# Fitting a nanobody to a mixed helical surface

On the helical face of this bacterial YCII-related domain-containing protein, charged lysine, arginine and glutamate side chains sit beside tyrosine, methionine, proline and leucine. A binder has to cover the oily parts without stranding the charges away from water or a partner.

Our binder is a 120-residue nanobody, numbered sequentially along its chain. Every structure and binding verdict here is computed rather than measured.

Target: MKKQFVVFYFMKKEPEKIQKVVPSHVEYWKKRNLKKYMGGPFSDRSGGLITFEAENIEGATKIIMNDPFALENLIGNKWIKEWIVEHK

Starting nanobody: QVQLQESGGGLVQPGGSLRLSCTASESIIKNYAMGWYRQISGKERELVARINNIGFYTDYSDSVKGRFTITRDNTKNTVYLQMNSLKRGDTAVYYCNAKIYVDGKTKEIWGQGTQVTVSS

Backbone model:
Amino acid sequence: MKKQFVVFYFMKKEPEKIQKVVPSHVEYWKKRNLKKYMGGPFSDRSGGLITFEAENIEGATKIIMNDPFALENLIGNKWIKEWIVEHK
Amino acid sequence: QVQLQESGGGLVQPGGSLRLSCTASESIIKNYAMGWYRQISGKERELVARINNIGFYTDYSDSVKGRFTITRDNTKNTVYLQMNSLKRGDTAVYYCNAKIYVDGKTKEIWGQGTQVTVSS
Repeated sequence: MKKQFVVFYFMKKEPEKIQKVVPSHVEYWKKRNLKKYMGGPFSDRSGGLITFEAENIEGATKIIMNDPFALENLIGNKWIKEWIVEHK
Repeated sequence: QVQLQESGGGLVQPGGSLRLSCTASESIIKNYAMGWYRQISGKERELVARINNIGFYTDYSDSVKGRFTITRDNTKNTVYLQMNSLKRGDTAVYYCNAKIYVDGKTKEIWGQGTQVTVSS
């Protein structure tokens, strides 16, 4: 049974490099086309929230590791947690 | 015990071409970005090229842009580095690399390296 994961993250202070990588970041998540995916930046664009289904924490972590933001070392702090959705 | 296996290095004249190959397990190829690094004698390893696991995102060092191309063929569990217009300054040991997730931590794994020598 697949589980829901949430990734809460903040970006490093590299606004020019981040701006150049944003299109690739968006395209990565579109191409992954994960079930129950939602994602987007915070309103101040300091970071973002991404949710999706994965088999386990290891699987969720591998998915994040392939994000262009992660590959370019542009993510500062992040948290990955299994999210038990009680109401929707 | 070898998780990444490079091949395809050799001696080539300036202006020539080589294609390097890196074979890895299916689990590594399917789950992780793969990269090529090089070590020029007396210097630190430096990134040459990187490709994510789904193959659309690539990154190149400025010194090789337009001359080198990284690709992947997941059906052969292989990542390639096509090196064109080689220069004497490209002489180095080339290493395949992946950053993997094991036991709750990331770690880098490296191949044994393959020598590329550009000389007339």

Each variant is built on the working design, the best sequence so far, and compared with it. Mutations always belong to the binder.

## 1. Y32K

Here we examine Y32K, which replaces a CDR1 tyrosine resting against the target's K62 and M65. Predicted binding is greatly diminished, and the starting sequence stays.

The variant cannot be placed reliably on the target. Lysine probably sacrifices the ring's packing while bringing a like charge toward target K62.

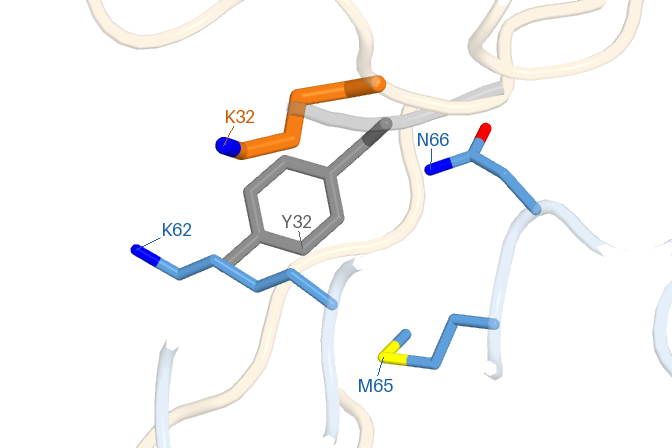
Y32K laid onto the earlier pose, with the old side chain gray, the new one orange, and target K62, M65 and N66 blue. These views use one predicted model apiece and draw its polar contacts as dashes; the text counts only contacts that most of the models share.

## 2. N53D/K107R

Binder N53, in CDR2, contacts target N66 and makes a backbone hydrogen bond to it, while K107 in CDR3 has no steady partner. With N53D/K107R applied, binding is predicted to go up, and both mutations enter the working design.

The new D53 keeps those contacts, adds a hydrogen bond to N66 and forms a salt bridge with target R32. Binder R107 remains unengaged. The charge pairing is the likelier explanation, though neither mutation is tested alone.

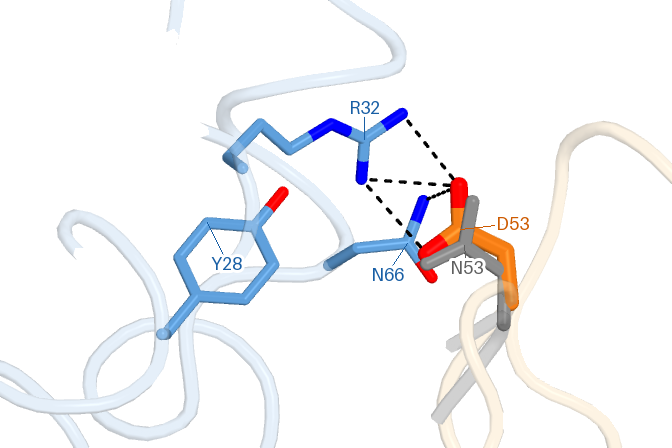
N53D beside target Y28, R32 and N66.

## 3. I54Q/Y101N

In the working design, CDR2's I54 lies against target Y28, and CDR3's Y101 covers target E58, T61 and M65. I54Q/Y101N is expected to come out far behind and is dropped.

The glutamine meets target R32 instead of Y28, and the asparagine no longer reaches E58. Both trade hydrophobic surface for an amide that is costly to pull out of water, so either could be responsible.

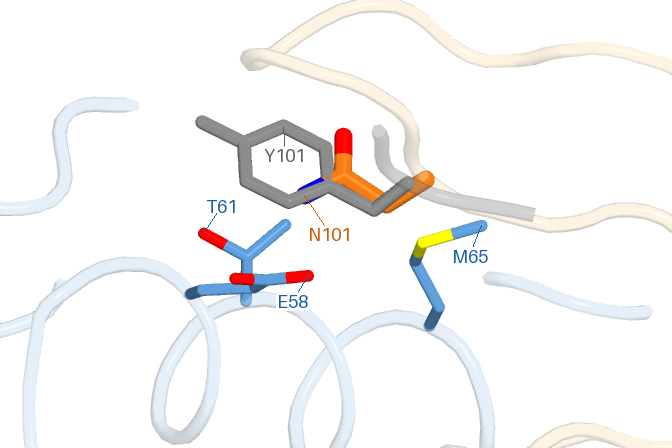
Y101N beside target E58, T61 and M65.

## 4. K99F/I100Y

The CDR3 neighbors K99 and I100 only graze target M65. Given K99F/I100Y, the nanobody is predicted to bind much worse, so both originals stay.

No dependable binding geometry emerges. Two aromatic rings may be more bulk than this stretch of loop can accommodate.

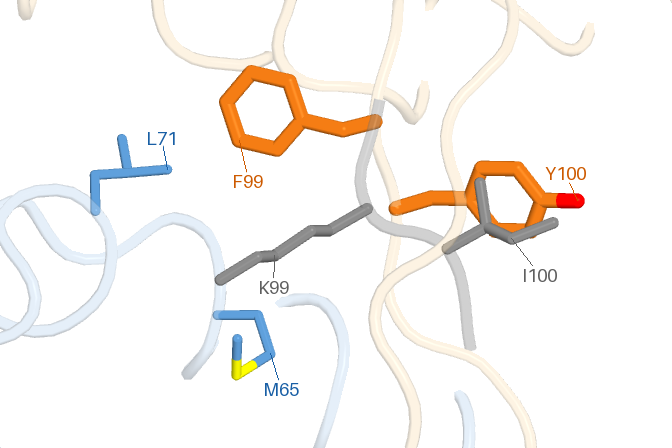
K99F/I100Y near target M65 and L71.

## 5. I100R

This variant changes only I100, with its glancing contact to target M65, into arginine. The computed verdict is strongly destabilizing for binding, and the mutation is discarded.

The pose is again uncertain. Since the isoleucine touches so little of the target, it may matter more for supporting CDR3's shape.

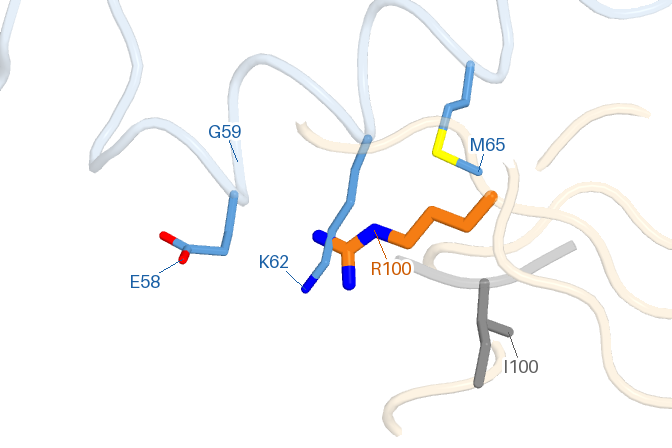
I100R laid onto the earlier pose, near target E58, G59, K62 and M65.

## 6. Y57V

Next comes Y57V, which removes a CDR2 ring that touches target S24, P68, L71 and E72 and hydrogen-bonds to E72. Predicted binding is enhanced, and Y57V joins N53D/K107R in the working design.

The valine makes no lasting contact, but the interface readjusts. Binder N52 settles against target N66 and L71, and binder I54 reaches target K31. Meanwhile, binder A33 leaves target L71, binder Y101 leaves target M65, and binder R50 loses its salt bridge to target E72. A smaller residue may let CDR2 seat better, outweighing those losses.

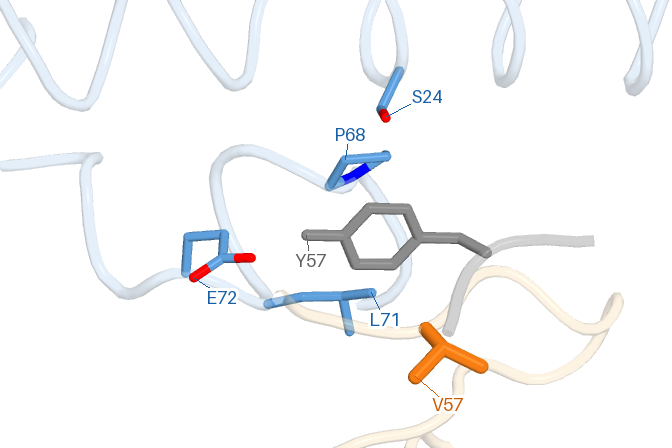
Y57V with target S24, P68, L71 and E72.

## 7. F56T

Binder F56, in CDR2, nestles among target E27, Y28, K31 and P68. The prediction puts F56T far behind the working design, which keeps its phenylalanine.

Threonine merely brushes target S24. Other contacts rearrange, and the salt bridge from binder R50 to target E72 returns without making up the difference. The small polar side chain probably cannot fill the space the ring occupied.

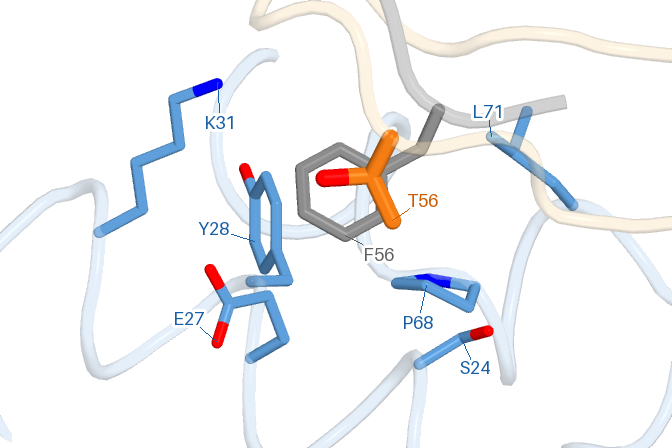
F56T with target S24, E27, Y28, K31, P68 and L71.

## 8. E108L

Binder E108, in CDR3, has no persistent contact with the target. With E108L, the nanobody is expected to bind far worse, so the glutamate stays.

Leucine finds no partner either. Elsewhere, target L71 swaps binder N52 for A33, and binder T58 moves from target E72 to P68. These shifts do not readily explain so large a loss.

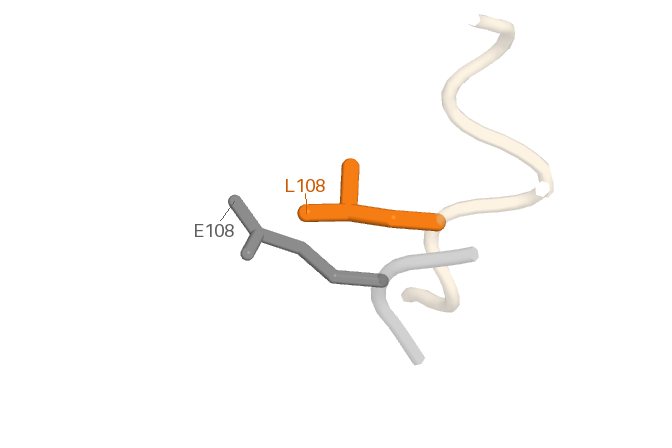
E108L, with no target residue close enough to draw.

## 9. N52Y/D59N

In CDR2, N52 touches target N66 and L71 and hydrogen-bonds to the N66 backbone, while D59 makes a backbone hydrogen bond to target E72. For N52Y/D59N, the modelled verdict is heavily destabilizing for binding, and the pair is set aside.

The nanobody shifts position. Its Y52 meets target S24, P68 and L71 and hydrogen-bonds to E72, while its N59 skims target K20, V21 and S24. CDR1 loses its hold on target K62, and binder N31 loses its bond to target N66. The larger tyrosine may force the move, although D59N could contribute.

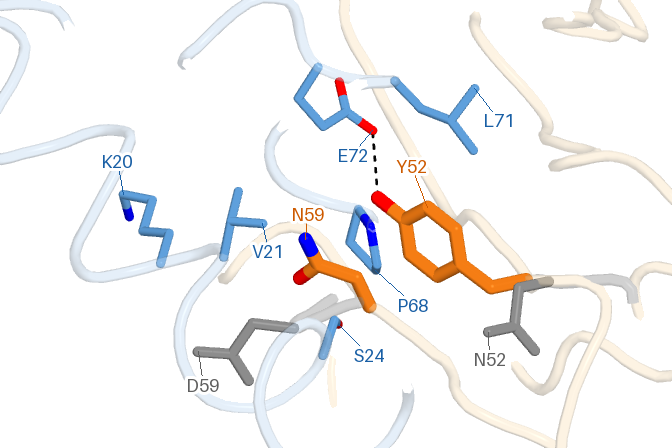
N52Y/D59N with the old binder laid onto the new pose, near target K20, V21, S24, P68, L71 and E72.

## 10. N31K

Here we look at N31K, in a CDR1 position that leans on target K62 and makes a backbone hydrogen bond to target N66. Predicted binding is sharply diminished, so the asparagine is kept.

There is no trustworthy pose to inspect. As at position 32, repulsion from target K62 is a reasonable suspect.

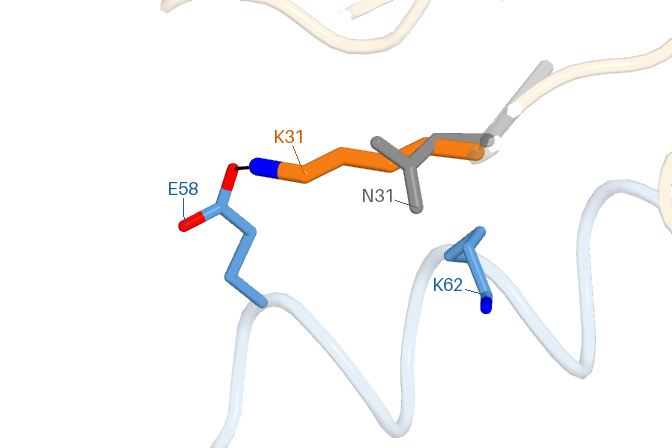
N31K near target E58 and K62.

## 11. F56T/V102E

This pair changes F56, which contacts target E27, Y28, K31 and P68, and V102, a CDR3 residue with no regular partner. With F56T/V102E applied, computed binding goes down steeply, and neither is retained.

The threonine only grazes target S24 and P68, and the glutamate stays unengaged. Losing the ring is probably enough, given the result for F56T alone.

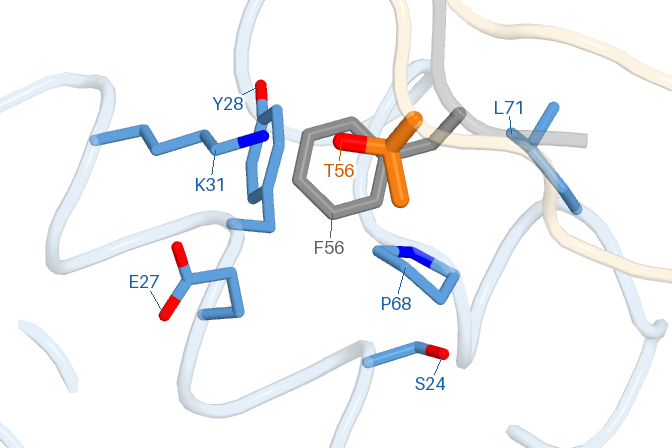
F56T from this pair, with target S24, E27, Y28, K31, P68 and L71.

## 12. Y32K

Y32K returns in the updated working design, where the tyrosine still lies against target K62 and M65. It is predicted to finish far behind and is dropped.

Once more the complex is too uncertain to read. The mutations gained since the first attempt apparently do not make lysine tolerable here.

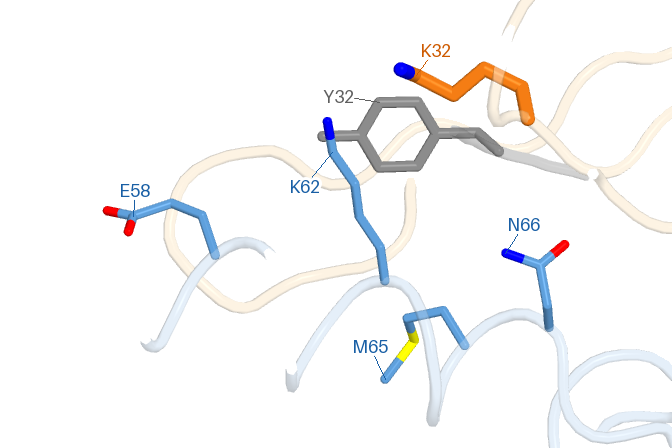
Y32K near target E58, K62, M65 and N66.

## 13. Y32L/I54F

Binder Y32 contacts target K62 and M65, while binder I54 fits against target Y28, K31 and R32. Given Y32L/I54F, the nanobody is predicted to bind much worse, leaving the working design unchanged.

No reliable placement is found. Leucine may be a poor substitute for a flat ring, or phenylalanine may crowd position 54, but this variant cannot separate the two.

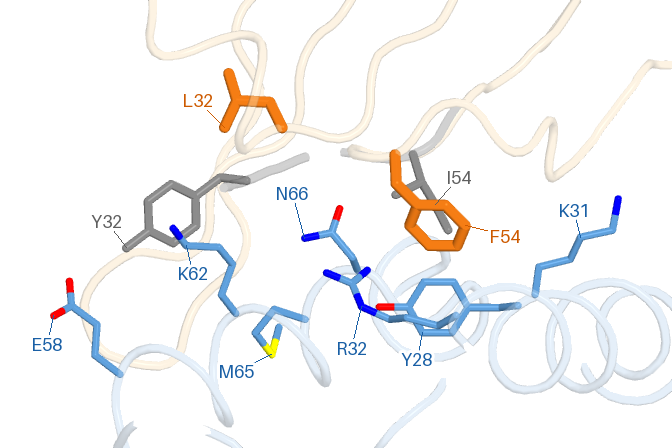
Y32L/I54F with target Y28, K31, R32, E58, K62, M65 and N66.

## 14. K99L

The change here is K99L, at a CDR3 lysine that lightly touches target M65. The computed verdict is strongly destabilizing for binding, so the lysine remains.

Leucine brushes target M65 and L71. Among other shifts, binder Y32 loses M65 and binder N52 loses L71. A hydrophobic residue here may disturb the neighboring loops, which would also fit K99F/I100Y.

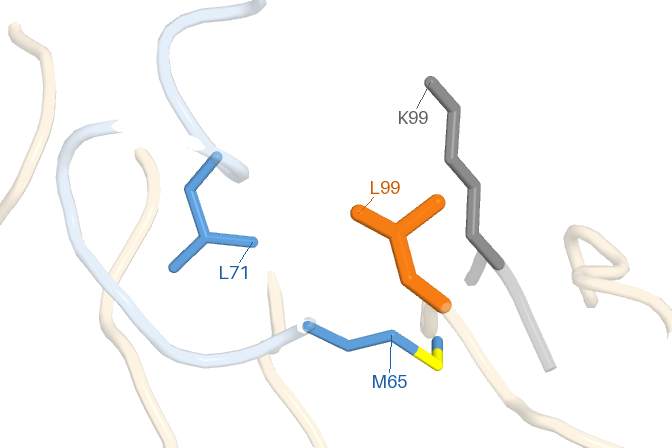
K99L near target M65 and L71.

## 15. R50T

Now consider R50T, at a CDR2 arginine that only just reaches target L71 in the working design. Modelled binding is greatly diminished, and the mutation is left out.

Threonine has no stable target contact, and binder I54 loses target K31. The arginine's earlier salt bridge is already absent, so an indirect role in supporting CDR2 seems more plausible.

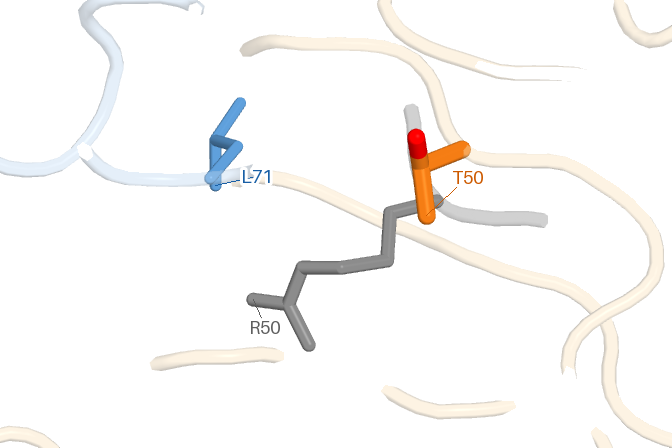
R50T near target L71.

## 16. F56T/E108L

This variant alters both F56, seated among target E27, Y28, K31 and P68, and the unengaged E108. With F56T/E108L applied, binding is predicted to fall a long way, and the working design stands.

Neither new side chain holds a contact with the target. Each mutation does poorly alone, and neither appears to compensate for the other.

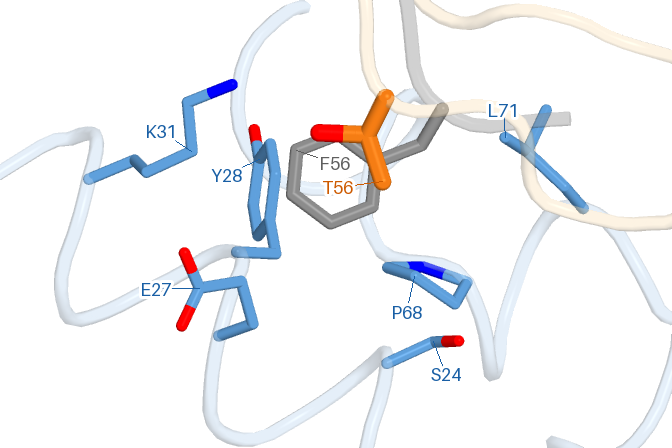
F56T from F56T/E108L, with target S24, E27, Y28, K31, P68 and L71.

## What this target wants

The best design is N53D/Y57V/K107R, from variant 6. Its interface is confidently modelled, and its predicted binding is far better than the starting nanobody's.

Final sequence: QVQLQESGGGLVQPGGSLRLSCTASESIIKNYAMGWYRQISGKERELVARINDIGFVTDYSDSVKGRFTITRDNTKNTVYLQMNSLKRGDTAVYYCNAKIYVDGKTREIWGQGTQVTVSS

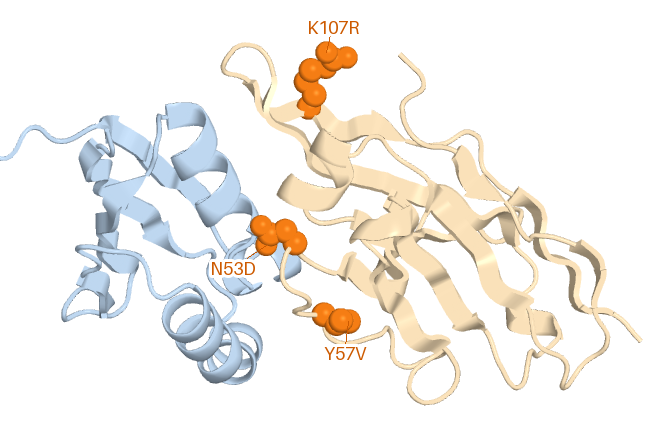
The final complex, with the target pale blue, the binder pale orange, and the N53D, Y57V and K107R side chains as orange spheres.

The predictions favor a polar center flanked by hydrophobic packing. Binder N31, A33, N52 and D53 hydrogen-bond with target N66, and the acidic D53, introduced alongside K107R, also pairs with target R32. Around them, the binder's aromatic F56 and aliphatic I54 cover target Y28 and K31, its Y32 ring covers target K62 and M65, and its Y101 meets target E58 and T61. Binder T58 and D59 hold the edge at target E72, while position 57 does better with a compact valine than with tyrosine.

The same predictions argue against lysine at binder positions 31 and 32, near target K62, and against trading F56 for a small polar residue. They also favor keeping binder R50, K99, I100 and E108, where the replacements tried are costly even though these residues touch the target little or not at all.